Target, an AsmA-like C-terminal domain-containing protein from Sphingobacteriaceae: MENILLSGNVRWSTEAEVLNRGAVDQIGVHFSGIGPFHRHTGEITLTEKAIYMEGDTSLNFQLTELEQLFIGFDEVFPRALIKNFGLTAQPLRLQVSSGIGLLYLFIDYNGLGLTSNQLWFNSIKTVLSEYDG

Starting minibinder, 77 residues: PPSLRAYRGVLLVIHRTSNGRRFFAEIVVEEDGTVTGRELLPPSATRREAREVRRQLRRAVRELRRQVERQLRRRRQ

Co-folded model of the target and the binder:
């Protein structure tokens, strides 16, 4: 039985979905109500063993499948994909083992353009550190 | 447009050795594009494991530095 450590709402995309965006998608993130670029929405849960995303689709993986955790902008997801060019929020990027790849997340994005991404980054780091410490 | 100087990030790199052990390194990207890394090796890490992690960390820092430089150039154009 897995203990739930965090839960929230998530807007997310795979790397391929970000890269396949068109001009309308890129302009659209700057309109009211859309928020950062995303292809999927749902609920996200962190347990001591896994991350679960459930919503318009399902994507789940074990924490042992995480290879990198990044908070910030990169070559794939630049500032232009977020309203106000990321003044208040940065993507949380997860690199998951082959078959899933890179995921770009915005957790608990709200009307002020804020997210819980930093909280989730720190929480995942803490869970991972406990396995070896 | 908003200031490009707000570009920064923190990366946690998780490396698995052939025996399945996981090791962590932290890479920080500053607003000016400076990239620095630090391995987080436990005392139980062998010399071979430490060399592997440090080698992978150096590669990751170089790769990320190139990515960051490309991003900063694109945003200024």
């Amino acid at each position: 039985m897995e203990n739930i450590l965090l839960s929230g709402n998530v807007r997310w995309s795979t790397e391929a979905e970000v890269l396949n965006r068109g001009a309308v998608d890129q302009i659209g993130v700057h309109f009211s109500g859309i928020g950062p670029f995303h292809r999927h929405t749902g609920e996200i849960t962190l347990t001591e063993k896994a991350i679960y995303m459930e919503g318009d689709t399902s994507l789940n993986f074990q924490l042992t499948e995480l290879e990198q955790l990044f908070i910030g902008f990169d070559e794939v997801f630049p500032r232009a994909l977020i309203k106000n060019f990321g003044l208040t929020a940065q993507p949380l990027r997860l690199q998951v083992s082959s078959g899933i790849g890179l995921l770009y997340l915005f957790i608990d994005y709200n009307g002020l353009g804020l997210t819980s991404n930093q909280l989730w980054f720190n929480s995942i780091k803490t869970v991972l550190s406990e396995y070896d410490g | 447009p908003p200031s490009l100087r707000a570009y920064r990030g923190v990366l946690l790199v998780i490396h698995r050795t052939s025996n399945g052990r996981r090791f962590f390194a932290e890479i920080v990207v500053e607003e000016d594009g400076t990239v620095t890394g630090r391995e987080l090796l436990p005392p139980s890490a062998t010399r071979r494991e430490a060399r592997e992690v440090r080698r992978q960390l150096r590669r990751a820092v170089r790769e990320l530095r190139r990515q960051v430089e490309r991003q900063l150039r694109r945003r200024r154009q």

The site centres on a target strand running from E67 to I71, which pairs with the binder's first strand through backbone hydrogen bonds. Nearby, the target offers a helix bearing F121, K125 and L128, and a loop bearing F73, D74 and E75. All structures and binding effects here are computed, and none is measured.

Each variant mutates the parent sequence, meaning the best binder so far. Its mutations are carried forward only where stated.

## Variant 1

What does F to W at position 24 do to binding?

Prediction: It greatly enhances binding. On the binder's second strand, F24 rests against target L128 alone, whereas W24 also reaches L66, E67 and Q68. The larger ring probably bridges the target's helix and strand. This variant becomes the parent sequence.

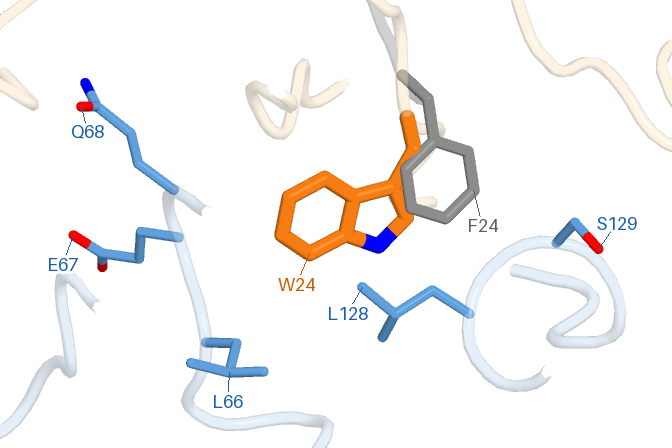
F to W at position 24, with the old side chain gray, the new one orange, and target residues including L66, E67 and L128 blue. Here and below, any dashes link polar atoms that lie close in one sampled model; some don't hold up in repeat predictions, and the text doesn't count them.

## Variant 2

Does binding go down after S to L at position 3, L to V at position 11 and I to Y at position 14?

Prediction: Yes, it goes down. Binder position 3 loses its backbone hydrogen bonds to target Q68 and Q95. On the first strand, V11 no longer reaches target Q68, and Y14 loses backbone pairing with target E67. Any of these losses could contribute.

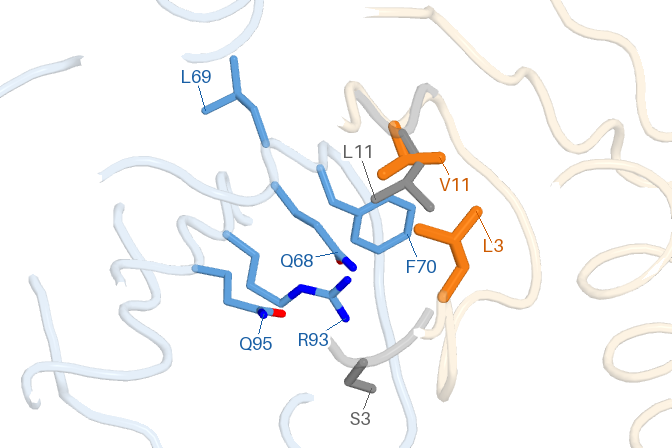
L to V at position 11 and S to L at position 3, with target Q68, F70 and Q95.

## Variant 3

Would I regret ordering R to E at position 5 with Y to L at position 7?

Prediction: Probably; binding gets worse. In the binder's opening loop, R5 forms salt bridges with target E15 and D74, and Y7 hydrogen-bonds to target E75. Neither replacement keeps these links, and glutamate may be repelled by this acidic patch.

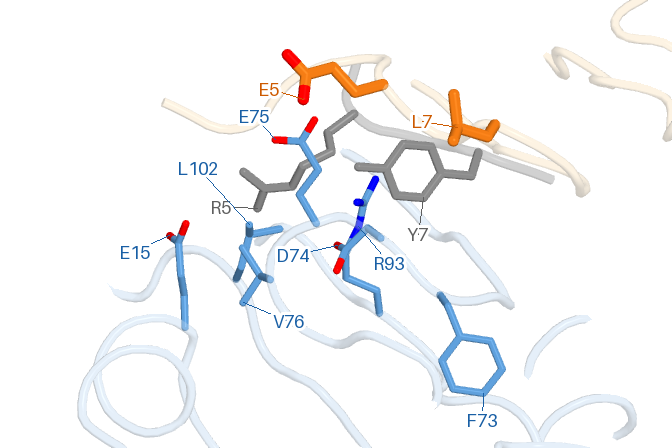
R to E at position 5 and Y to L at position 7, with target E15, D74 and E75.

## Variant 4

How do P to L at position 2 and S to D at position 44 affect binding?

Prediction: They impair it. Both lie in binder loops. Position 2 trades contact with target Q68 for E67, while position 44 loses its hydrogen bond to target D132, plausibly because two aspartates repel each other.

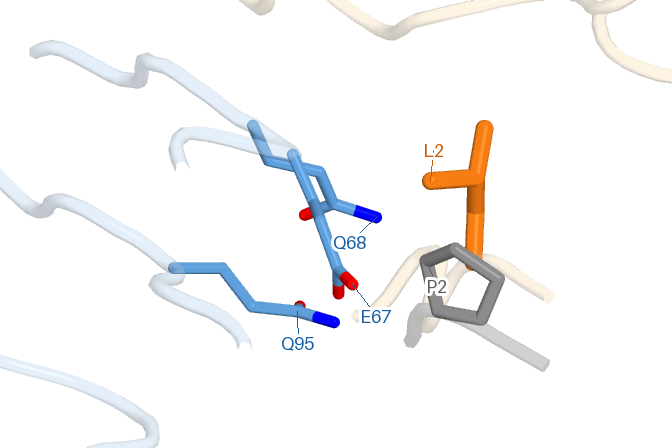
P to L at position 2, with target E67, Q68 and Q95.

## Variant 5

Does binding fall after Y to S at position 7 and R to P at position 8?

Prediction: No, it rises sharply. In the binder loop, S7 lies against target F70 and D74, giving up tyrosine's hydrogen bond to E75. P8 only grazes the target, but removes a positive charge near target R79, which now forms a salt bridge with binder E31. Less repulsion and a stiffer loop may both help. Both mutations enter the parent sequence.

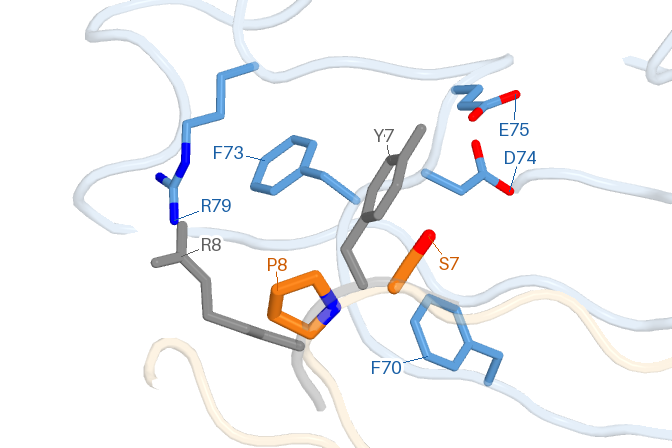
Y to S at position 7 and R to P at position 8, with target F70, D74 and R79.

## Variant 6

Would I regret ordering W to H at position 24 with L to H at position 40?

Prediction: Probably; binding gets much worse. Both histidines meet target S129, abandoning tryptophan's broad contact with target L66 to Q68 and L128, and the loop leucine's contact with target K125. These polar rings probably bury less hydrophobic surface.

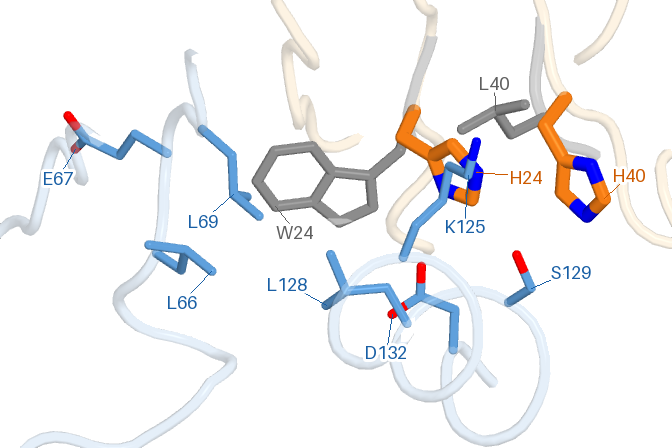
W to H at position 24 and L to H at position 40, with target K125, L128 and S129.

## Variant 7

What does S to D at position 7 do to binding?

Prediction: It leaves binding about unchanged. Binder D7 keeps contact with target F70 and D74 and adds F73. That gain may be offset by placing a negative charge beside target D74. The parent sequence keeps serine.

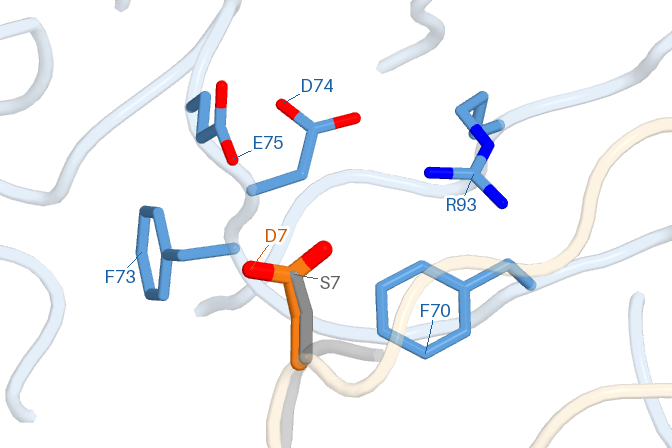
S to D at position 7, with target F70, F73 and D74.

## Variant 8

Does binding drop after G to Y at position 9 and W to S at position 24?

Prediction: Yes, it drops steeply. Y9, on the binder's first strand, leans on target F70, but little S24 scarcely reaches target L128, and the binder shifts position. Losing the large ring is a likely cause, though bulk at position 9 may contribute.

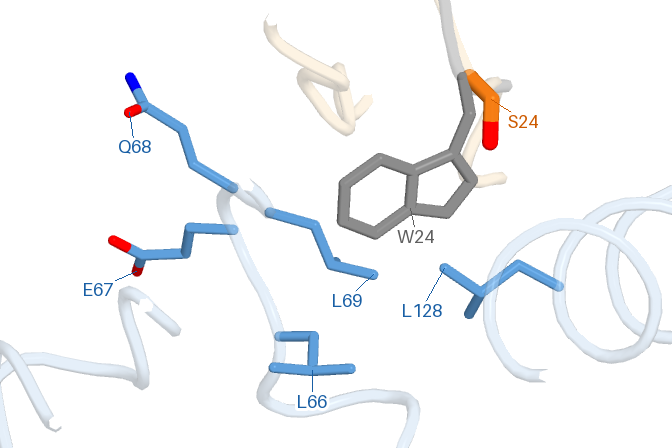
W to S at position 24, with target L66, Q68 and L128.

## Variant 9

Is W to F at position 24 with P to Q at position 42 an order I would regret?

Prediction: Probably; binding weakens. Binder F24 touches target L128 and S129 but loses L66 to Q68. A new hydrogen bond from binder loop residue Q42 to target D132 apparently cannot make up for reversing variant 1.

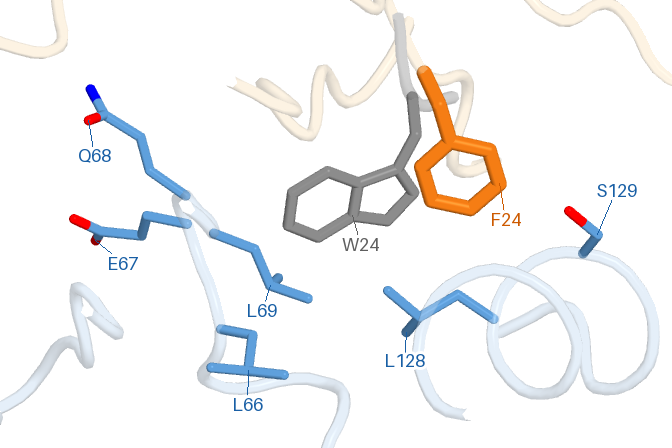
W to F at position 24, with target L66, L128 and S129.

## Variant 10

What do R to S at position 5 and P to G at position 8 do to binding?

Prediction: They impair it. Binder position 5 exchanges a salt bridge with target E75 for backbone pairing with F73. G8, like proline, only brushes the target, but may loosen the loop; binder S3 and S7 both lose contacts.

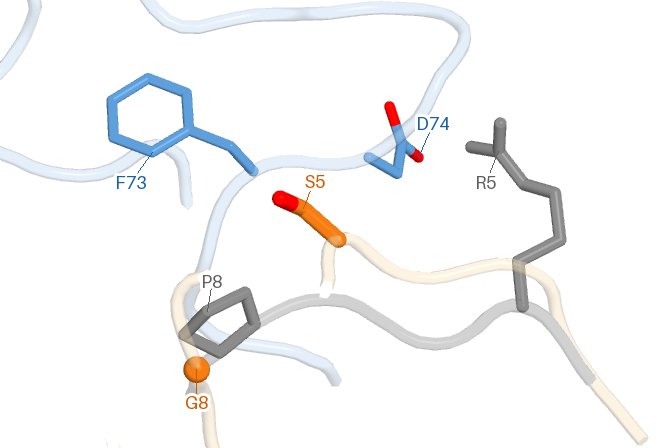
R to S at position 5 and P to G at position 8, with target F73 and D74 and the old binder overlaid on the new pose.

## Variant 11

Does binding go down after L to R at position 11?

Prediction: Yes, it goes down. Binder L11 lies across target Q68 and F70. Arginine keeps only the F70 contact and brings a positive charge near target R93, suggesting that an uncharged, hydrophobic side chain suits this spot.

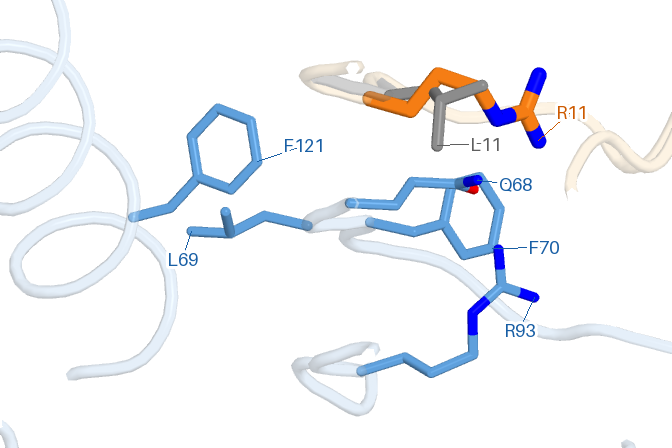
L to R at position 11, with target Q68, F70 and R93.

## Variant 12

Would I regret ordering P to G at position 8 alone?

Prediction: Probably; binding gets much worse. Neither residue makes much contact, but neighbouring binder S7 loses its hold on target F70 and D74. Proline restricts the backbone, so its likely role is to shape the loop.

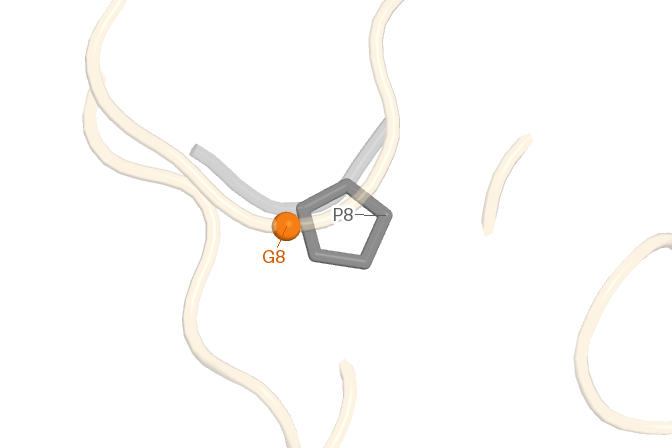
P to G at position 8, with no target residue near enough to draw.

## Variant 13

How do P to K at position 2, G to F at position 9 and R to S at position 22 affect binding?

Prediction: They severely impair it. In the parent sequence, P2 meets target E67 and Q68, G9 skims target F70 and I71, and second-strand R22 hydrogen-bonds to the backbone of target T64. The variant cannot be placed reliably on the target, so its contacts offer no explanation.

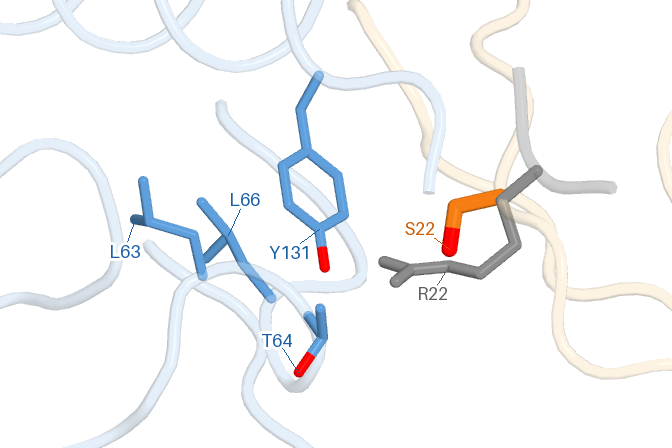
R to S at position 22, with target L63, T64 and L66.

## Variant 14

Does binding fall after L to F at position 12, L to Y at position 40 and P to Q at position 42?

Prediction: Yes, it falls. First-strand F12 keeps leucine's contacts and adds target L128, while binder Q42 hydrogen-bonds to the backbone of target Y131. However, binder Y40 hardly reaches target K125, and binder W24 loses target Q68. These mixed changes single out no cause.

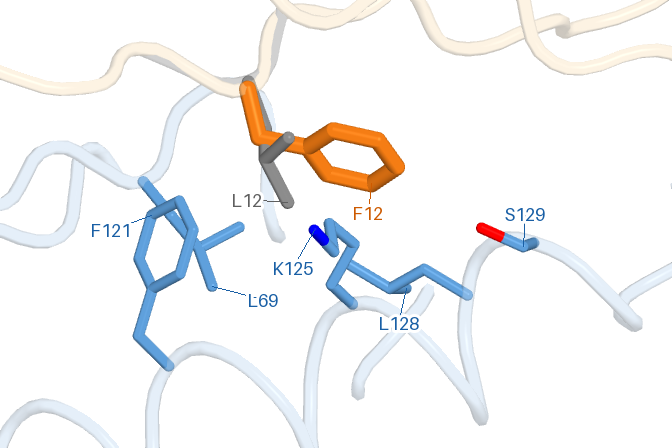
L to F at position 12, with target L69, F121 and L128.

## Variant 15

Would I regret ordering V to I at position 10?

Prediction: Not really; binding is essentially unchanged. Both first-strand residues pair with the backbone of target I71 and sit against I71 and F121. The extra carbon finds no new partner, and the parent sequence keeps valine.

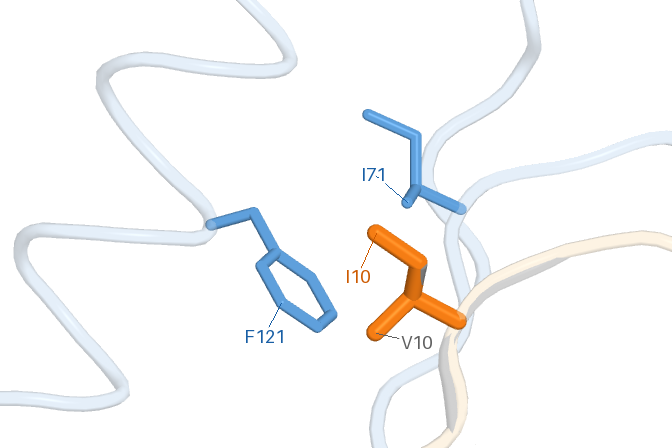
V to I at position 10, with target I71 and F121.

## Variant 16

What do G to Q at position 9 and W to I at position 24 do to binding?

Prediction: They impair it. Binder Q9 gains contact with target F70 and G72 and a hydrogen bond to the F73 backbone. Yet binder I24 only grazes target L128 and S129, and the binder moves. Hydrophobicity without tryptophan's reach seems insufficient.

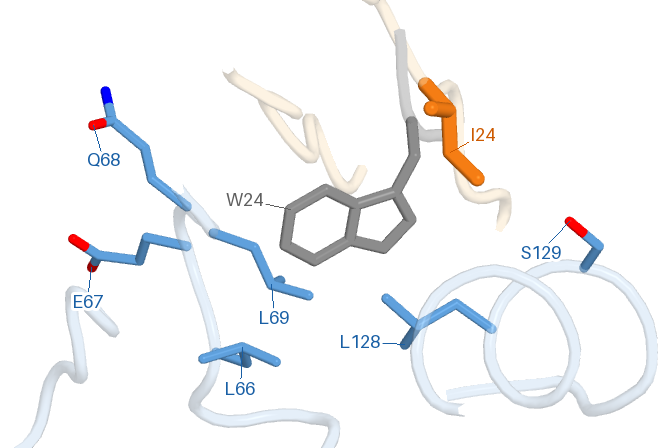
W to I at position 24, with target L66, L128 and S129.

## Variant 17

Does binding drop after P to L at position 2, L to I at position 11 and L to M at position 12?

Prediction: Yes, it drops sharply. Binder positions 11 and 12 keep their partners, while L2 loses target Q68. Nearby, binder V10 loses backbone pairing with target I71, and binder S7 its loop contacts. The new shapes may disturb how the strands align.

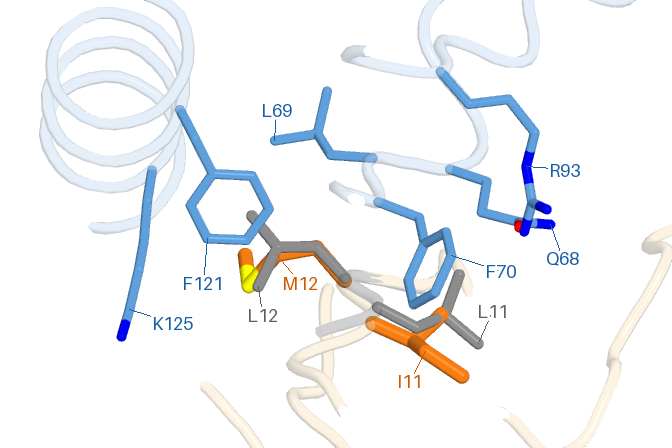
L to M at position 12 and L to I at position 11, with target L69, F70 and F121.

## Variant 18

Would I regret ordering S to N at position 7, V to W at position 10 and I to H at position 14?

Prediction: No, binding improves. Binder N7 adds a hydrogen bond to target E75. Binder W10 keeps its pairing with target I71 and contact with F121, while binder H14 replaces backbone pairing with another hydrogen bond to target E67. The polar side chains plausibly suit these acidic partners, though no mutation is tested alone. All three enter the parent sequence.

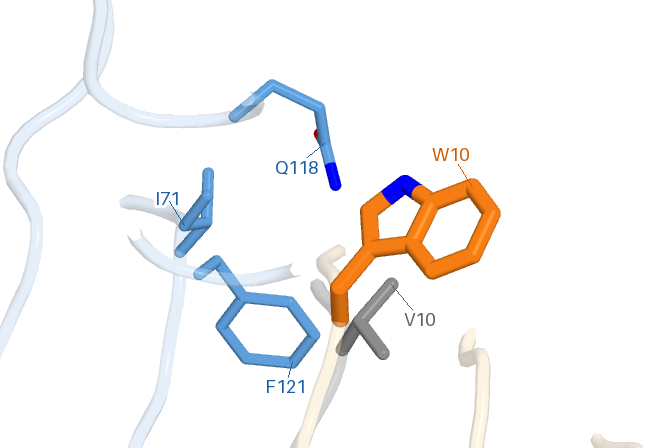
V to W at position 10, with target I71, Q118 and F121.

## Variant 19

How do P to A at position 8, R to K at position 22 and L to M at position 40 affect binding?

Prediction: They greatly impair it. Binder R22 hydrogen-bonds to the target backbone at L63, T64, L66 and G133; lysine, with fewer donors, keeps only T64. Binder M40 retains target K125 and adds S129. Binder N7 loses target F70 and E75, perhaps because alanine relaxes the loop.

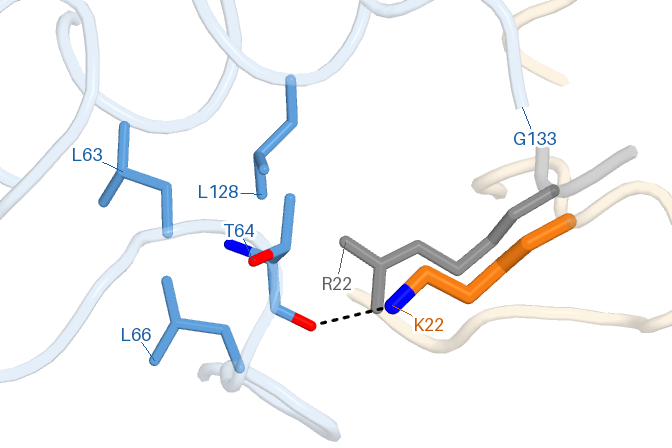
R to K at position 22, with target L63, T64 and L66.

## What this target wants

Variant 18 ranks best overall, with far stronger predicted binding than the start. It carries N7, P8, W10, H14 and W24.

Its sequence: PPSLRANPGWLLVHHRTSNGRRFWAEIVVEEDGTVTGRELLPPSATRREAREVRRQLRRAVRELRRQVERQLRRRRQ

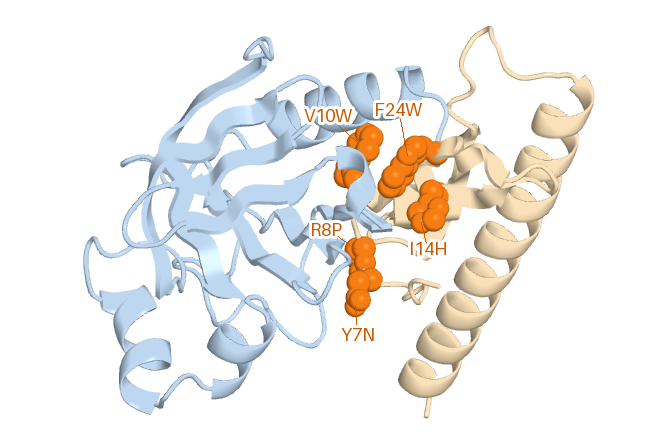
The final complex, with the target pale blue, the binder pale orange and side chains that differ from the start as orange spheres.

The predictions favor a binder strand whose positions 10 and 12 pair with the backbone of target I71 and L69. Position 10 accepts hydrophobic side chains of several sizes against target F121, while leucine fares best at 11 and 12. The clearest individual preferences are tryptophan at 24, spanning target L66 and L128, and proline at 8, probably holding the loop in shape.

Around this core, evidence from combined mutations favors arginine at 5 near the target's acidic loop, a small polar residue at 7, and arginine at 22 against the backbone around target T64. The predictions argue against smaller side chains at 24, glycine at 8 and positive charge at 11, and more tentatively against bulk at 9 and acidic residues at 5 or 44.